The target was a ribonuclease.

Target sequence: MRIPPRITRLASVSALAAALLVGGSVTGVANAAPAAAPAAVGPAAYSVAAIGDICYSKLPSQAHDTLDLIAKNGPFPYPQDGTVFQNREGILPKQGTGYYHEYTVKTPGSSNRGARRIVTGERSQEDYYTADHYRSFDLVDHSC

Starting minibinder sequence: QEYDDDDWAIDDLRHYARYLRRMLADGRRAARDPRDRRHMLREIRYLFKTARTIKDPRRRARALRDVNALYREVLAQ

Structure prediction before any mutation:
Amino acid sequence: MRIPPRITRLASVSALAAALLVGGSVTGVANAAPAAAPAAVGPAAYSVAAIGDICYSKLPSQAHDTLDLIAKNGPFPYPQDGTVFQNREGILPKQGTGYYHEYTVKTPGSSNRGARRIVTGERSQEDYYTADHYRSFDLVDHSC
Amino acid sequence: QEYDDDDWAIDDLRHYARYLRRMLADGRRAARDPRDRRHMLREIRYLFKTARTIKDPRRRARALRDVNALYREVLAQ
């Protein structure tokens, strides 16, 4: 299997709305639930909405640089750029292998690649930002 | 919970070591496609560079040994 998708540039609508579902029970973050929360051991009580949001304008300028490189399919400064992101911890919505790809966001003054990344999904404008080496993500809102 | 540059370098090495080992375990694709083999060797060269930035000498030595083991696995393809 080759390392594919530096050429995959999907610009469709974000699929982030997906809630995590586990074991016959629904694991959701939809907190519109009225006072009927008890008894349901499963899904709603364990919902983890680990994805925040960040306006494009609030990203560091180096993340803008990375997004520009992604849009034009490189060239990328690091050989790790464009590799498949496995989402092993399941923080991002569950998707098939090869759906997510990762790219370096430069950290000024760092002696190495630092901890900042963009992870892309296949939908239009589906970009996630992490500043802590994949421990948490914000969905980039390209409209602000 | 304060991560320093050495902690991030080690996380990055582990992250890409797992990725490269998955590529190797997915058959012998690097051996069948020279572009994939050249790319894996470029990644390994960068992993050596990353390991050399580790300031703590004991952690650096361990990281260099781990990257060298991965390099030998790629060469054995």

All structures and binding outcomes here were predicted from models of the complex, not measured.

## Step 1: D5S

Judged against the starting design, the first reference, the D5S variant's predicted hold on the target was neither firmer nor looser. Asp5, in the binder's helix 1, had made a backbone hydrogen bond with target Asn112, which serine only grazed. That bond appeared dispensable, but the reference was unchanged.

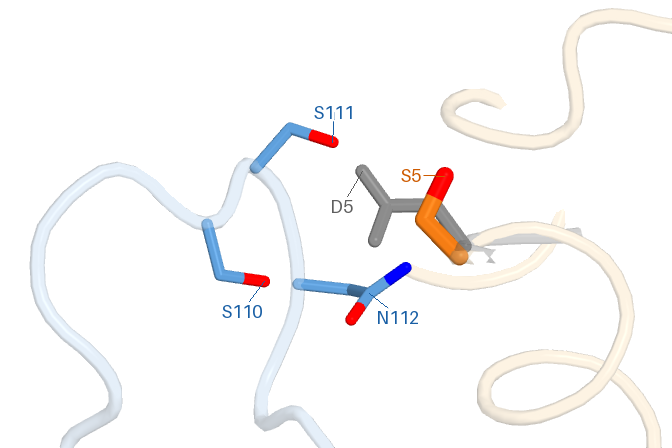
D5S near Ser110, Ser111 and Asn112, with the old side chain gray, the new one orange and target residues blue. Each close-up shows one of several predicted models, with close polar atoms joined by dashes; the description keeps to bonds found in a majority of the models.

## Step 2: A9L, D11A, R35I

With A9L, D11A and R35I, binding was predicted to be far poorer. No reliable complex emerged. Alanine could not reproduce Asp11's salt bridge with target Arg135, while leucine added bulk near target Asn112. Isoleucine removed a positive charge near target Arg2, but the individual effects were inseparable.

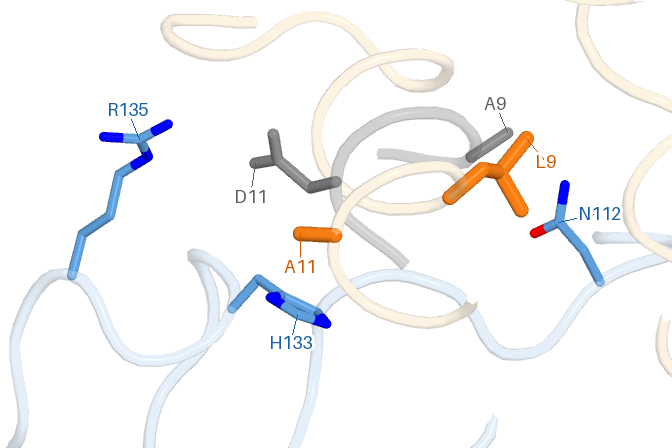
D11A and A9L beside target Asn112, His133 and Arg135.

## Step 3: H15Y

The H15Y variant, modelled with the target, seemed a much weaker binder. It found no dependable placement. His15, in helix 1, had nestled against target Phe85, Glu102, His133 and Tyr134 and hydrogen-bonded to Glu102. Tyrosine's larger ring probably could not reproduce this fit.

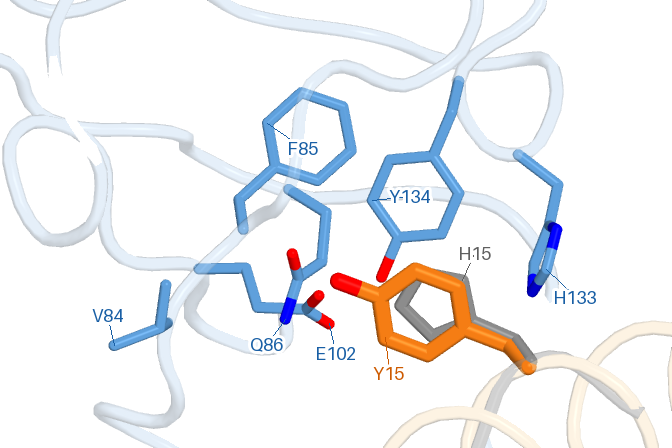
H15Y laid onto the earlier pose, among target Phe85, Glu102, His133 and Tyr134.

## Step 4: D12V, H15G, R35N

The binder carrying D12V, H15G and R35N was predicted to fall far short of the reference. Its position was unresolved. Valine could not form Asp12's salt bridges with target Arg113 and Arg117, and glycine removed the His15 ring. Either loss might have sufficed; R35N's contribution was unknown.

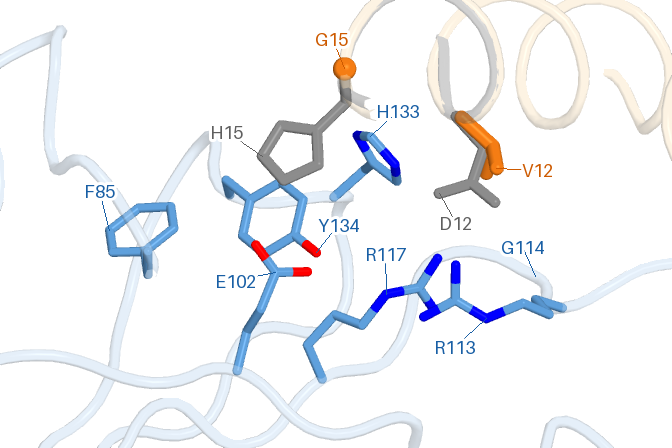
H15G and D12V laid onto the earlier pose, near target Glu102, Arg113, Arg117 and His133.

## Step 5: E43G

Against the reference, the E43G variant's predicted hold was firmer. Glu43, in helix 3, had rested on target Pro79, which glycine scarcely reached. Binder Asp12 gained packing against target Arg113, but the Asp12 hydrogen bond to target His133 and the Tyr16 bond to target Glu102 disappeared. These contacts did not clearly explain the gain. E43G was carried forward.

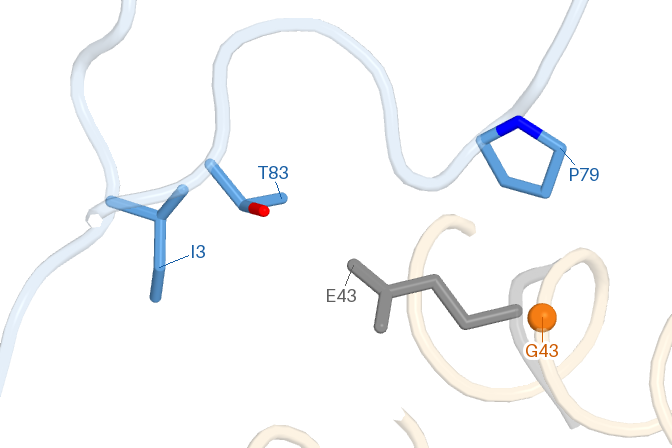
E43G near target Ile3, Pro79 and Thr83.

## Step 6: D11V, Y16E, R22H

With D11V, Y16E and R22H, binding was expected to be comparable. The binder shifted. Val11 kept contact with target His133 but lost the Arg135 salt bridge. Glu16 paired with target Arg113 while approaching the like-charged Glu102, and residue 22 moved from target Gln86 to Arg88. Gains and losses may have cancelled, and the reference stood.

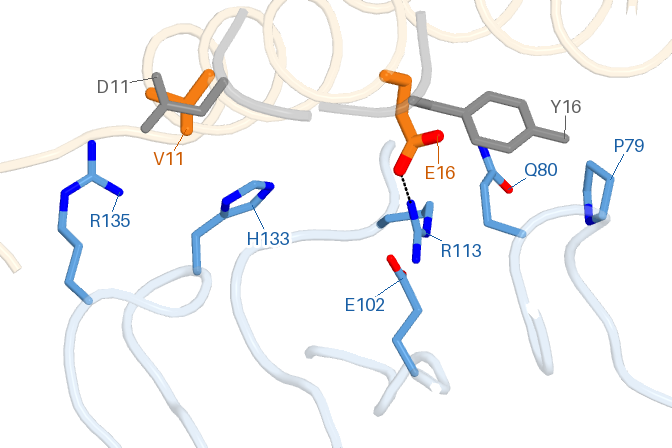
Y16E and D11V near target Gln80, Glu102, Arg113, His133 and Arg135.

## Step 7: L47E, T53N, R65Q

Modelled with the target, the L47E, T53N, R65Q variant seemed a much stronger binder. Leu47, in helix 3, had made no lasting contact, whereas glutamate accepted a hydrogen bond from target Gln80. Asn53 only brushed target Ser111, and residue 65 stayed off the interface. The binder shifted, restoring hydrogen bonds from its Asp12 to target His133 and its His39 to the Pro79 backbone. Glu47 offered a plausible but untested explanation. All three substitutions entered the reference.

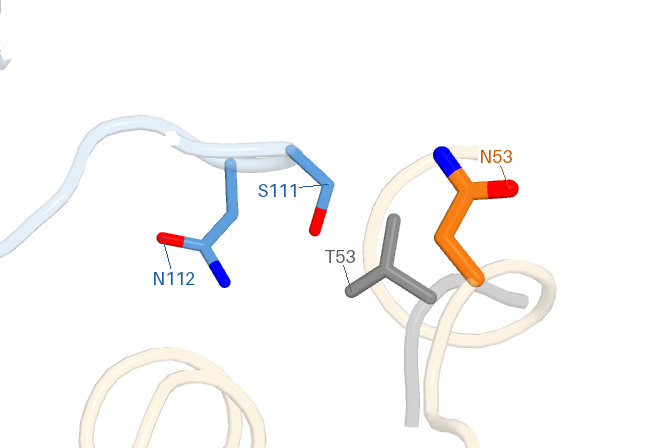
T53N beside target Ser111 and Asn112.

## Step 8: T50S

The binder carrying T50S was predicted to match the reference. Threonine and serine alike only skimmed target Asn112, suggesting that the methyl group mattered little, although some contacts rearranged elsewhere. Thr50 was retained.

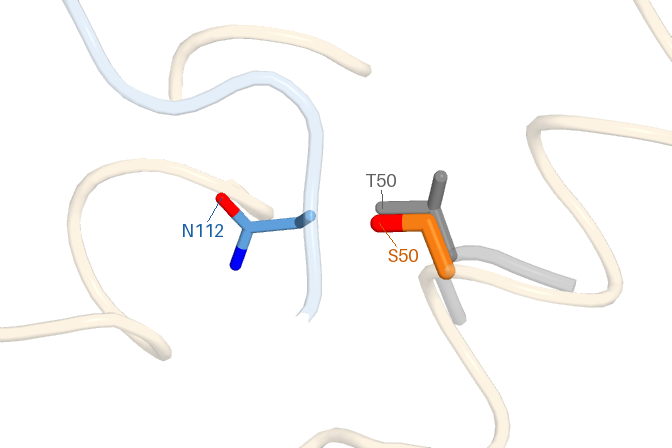
T50S beside target Asn112.

## Step 9: H15R, R42Q, E47K

Relative to the reference, the H15R, R42Q, E47K variant's predicted hold was far looser. No credible arrangement was found. Arginine could pair with target Glu102 in principle, but lacks histidine's compact shape. Lysine also replaced the carboxylate that bonded to target Gln80, while Arg42 had made little contact. The cause could not be isolated.

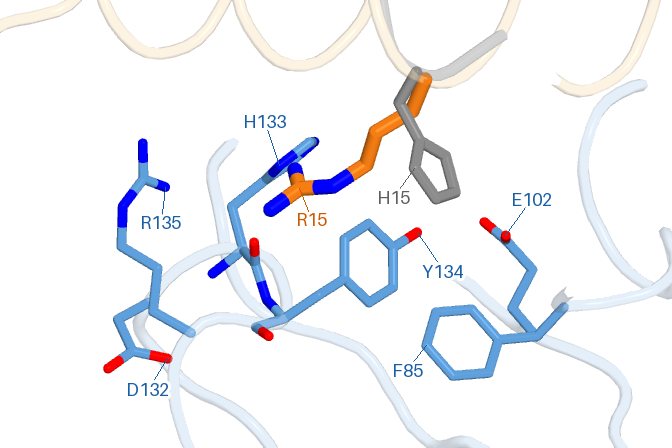
H15R laid onto the earlier pose, among target Phe85, Glu102, His133 and Tyr134.

## Step 10: D11L, M23K, N53T

With D11L, M23K and N53T, binding was predicted to be better. Leu11 gave up the salt bridge to target Arg135 but still lay against His133, whose ring may suit a nonpolar neighbour. The restored Thr53 now packed against target Ser111, and residue 23 remained without steady contact. No substitution could be credited alone, and together they formed the new reference.

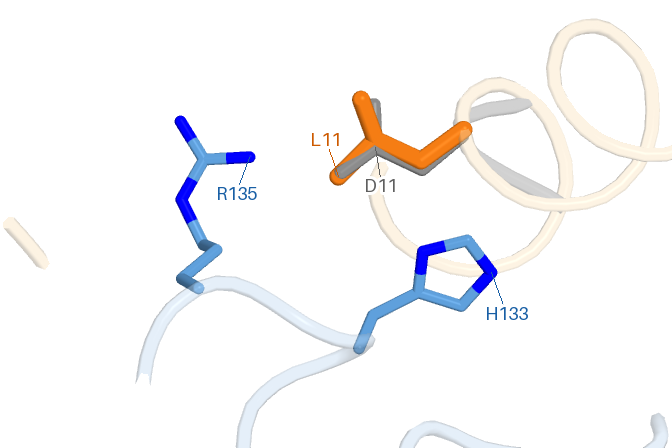
D11L beside target His133 and Arg135.

## Step 11: D5G, R42T, Y46L

In the model, the D5G, R42T, Y46L variant seemed a much weaker binder. Its placement was uncertain. Tyr46, in helix 3, had spanned target Tyr78, Pro79, Gln80 and Arg113, a surface leucine probably could not cover. Gly5 might also have loosened helix 1, whereas Arg42 had little contact to lose.

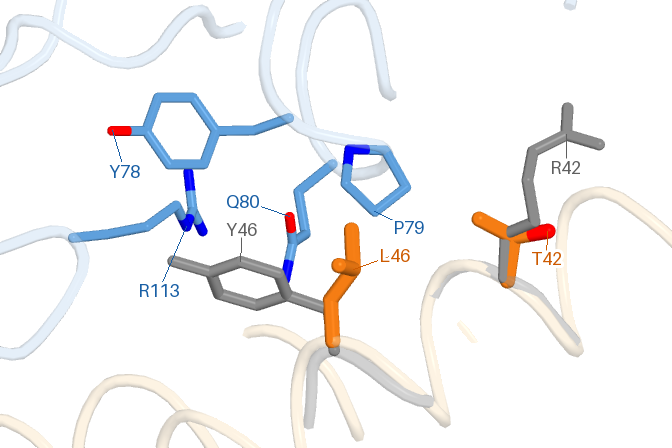
Y46L and R42T laid onto the earlier pose, near target Tyr78, Pro79, Gln80 and Arg113.

## Step 12: R18E, H39Y, R42V

The binder carrying R18E, H39Y and R42V was predicted to underperform the reference. Glu18 removed the like-charge pairing with target Arg88 but hardly reached that residue. Tyr39 kept contact with target Met1 yet lost histidine's packing and hydrogen bond at Pro79. Val42 settled against Pro79, apparently without compensating for these losses.

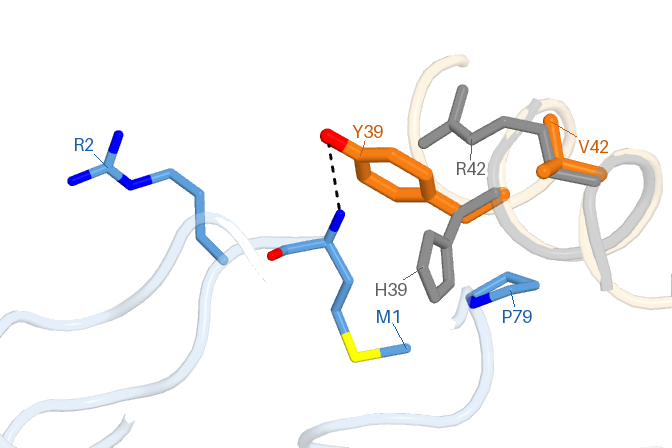
H39Y and R42V near target Met1, Arg2 and Pro79.

## Step 13: Y3E, A9Y, R42K

Judged against the reference, the Y3E, A9Y, R42K variant's computed hold was far looser. Tyr3, in the binder's opening loop, had packed against and hydrogen-bonded to target Arg135. Glutamate made no stable contact despite its complementary charge. Tyr9 and Lys42 stayed marginal, so losing Tyr3 was the likeliest cause, although binder Thr53 also lost its packing on target Ser111.

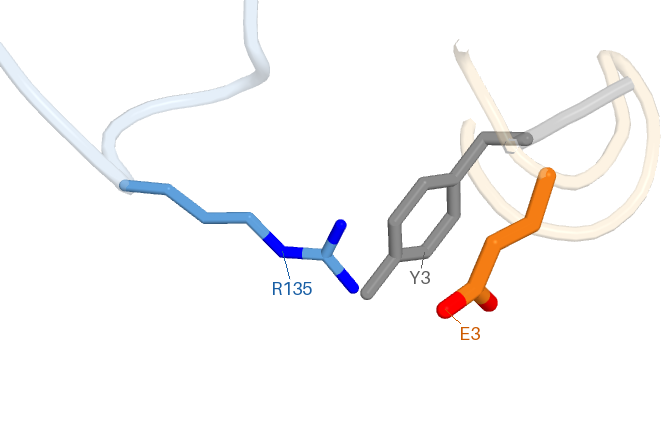
Y3E beside target Arg135.

## Step 14: L11T

With L11T, binding was expected to be far poorer. Threonine still touched target His133, but the binder shifted, losing Tyr3's hydrogen bond to target Arg135, Trp8's packing on target Asp132 and Asp12's on His133. Leucine's larger nonpolar surface, or its greater preference for helices, may have steadied this region, although valine had been tolerated in step 6 among other changes.

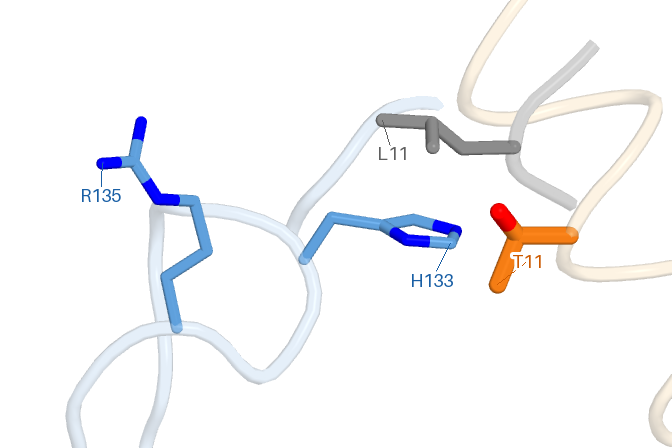
L11T beside target His133 and Arg135.

## Step 15: D5Y, D12Q, Y19S

Modelled with the target, the D5Y, D12Q, Y19S variant seemed a much weaker binder. No convincing complex formed. Glutamine was longer than Asp12 and lacked its charge, serine could not replace Tyr19's ring against target Thr83 and Val84, and Tyr5 added bulk near target Asn112. Any of these could have contributed.

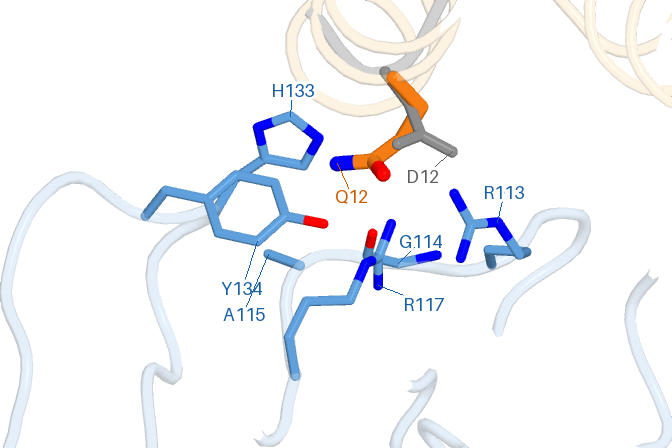
D12Q laid onto the earlier pose, near target Arg113, Arg117 and His133.

## Step 16: Y3E, D12Q, G43E

The binder carrying Y3E, D12Q and G43E was predicted to fall well below the reference. It sat differently on the target, with Gln12 bonded to target Tyr128, Glu43 paired with target Arg123 and Glu3 unengaged. These new contacts probably reflected loss of the original fit.

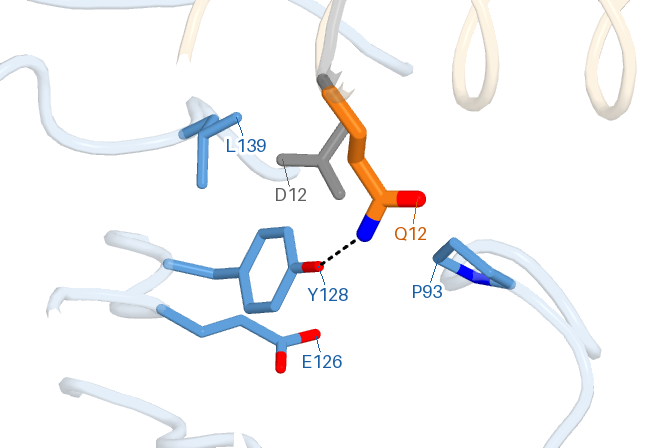
D12Q near target Pro93, Glu126, Tyr128 and Leu139, with the old binder laid onto the new pose.

## Step 17: D12N, R22L, R42E

Against the reference, the D12N, R22L, R42E variant's predicted hold was neither firmer nor looser. Asn12 lost the salt bridges but hydrogen-bonded to target Arg117, His133 and the Gly114 backbone. Leu22 preserved packing on target Gln86, and Glu42 remained peripheral. Size and hydrogen bonding at position 12 thus seemed more important than charge. The reference was kept.

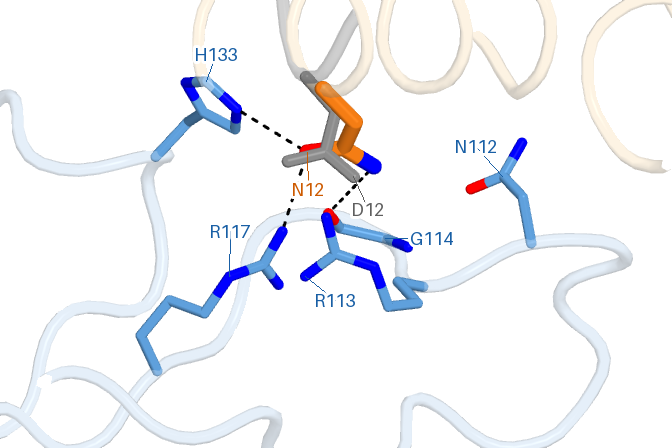
D12N near target Arg113, Gly114, Arg117 and His133.

## Step 18: D12S, R22N, E47V

With D12S, R22N and E47V, binding was predicted to be far poorer. The binder could not be placed reliably. Ser12 may have been too short to span target Arg117 and His133, and Val47 could not hydrogen-bond to the target Gln80 side chain. Asn22 also shortened the residue facing target Gln86, leaving the cause ambiguous.

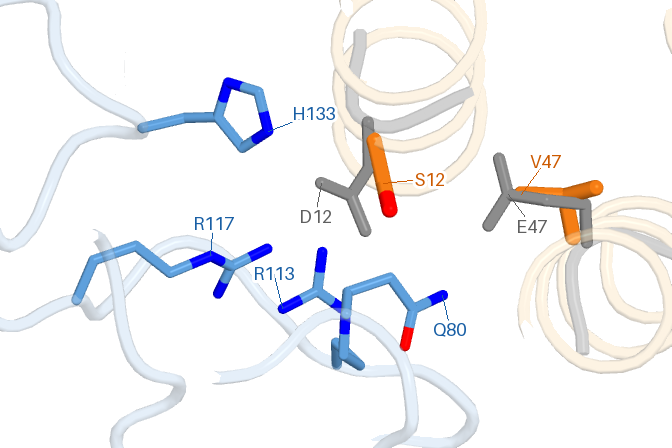
D12S and E47V laid onto the earlier pose, near target Gln80, Arg113, Arg117 and His133.

## The resulting design

The best design came from step 10. It carried D11L, M23K, E43G, L47E and R65Q, and was predicted to bind far better than the start, with a confidently modelled interface.

Final sequence: QEYDDDDWAILDLRHYARYLRRKLADGRRAARDPRDRRHMLRGIRYEFKTARTIKDPRRRARALQDVNALYREVLAQ

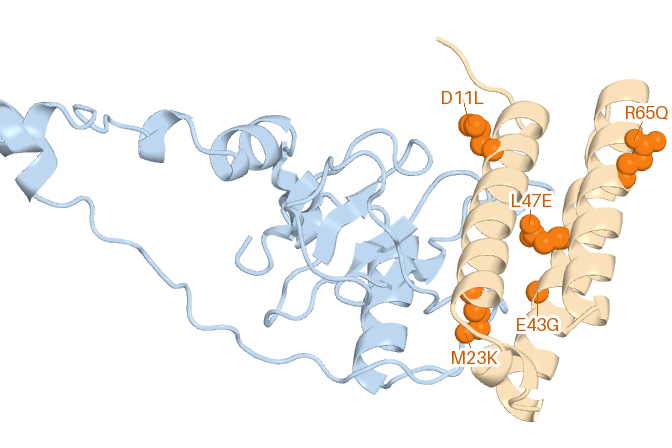
The final complex, with the target pale blue, the binder pale orange and side chains differing from the start as orange spheres.

In helix 1, the predictions favored histidine at 15 beside target Glu102, leucine at 11 against target His133, and aspartate or the similarly sized asparagine at 12 facing target Arg117. Aromatic residues covered the surrounding target surface: Tyr3 at Arg135, Tyr19 at Thr83 and Val84, and the untested Trp8 at Ala115, Asp132 and His133. In helix 3, the favored combination placed His39, Gly43 and Tyr46 around target Pro79, with Glu47 bonding to Gln80 and Thr53 against Ser111.

The predictions argued against Tyr15 and Thr11 directly. From combined substitutions, they also discouraged other replacements of His15, longer, shorter or nonpolar residues at 12, and loss of the tyrosines at 3, 19 and 46. Acids introduced near the target's arginines brought no evident benefit, suggesting that this surface rewarded close fit and well-placed hydrogen bonds more than opposite charge alone.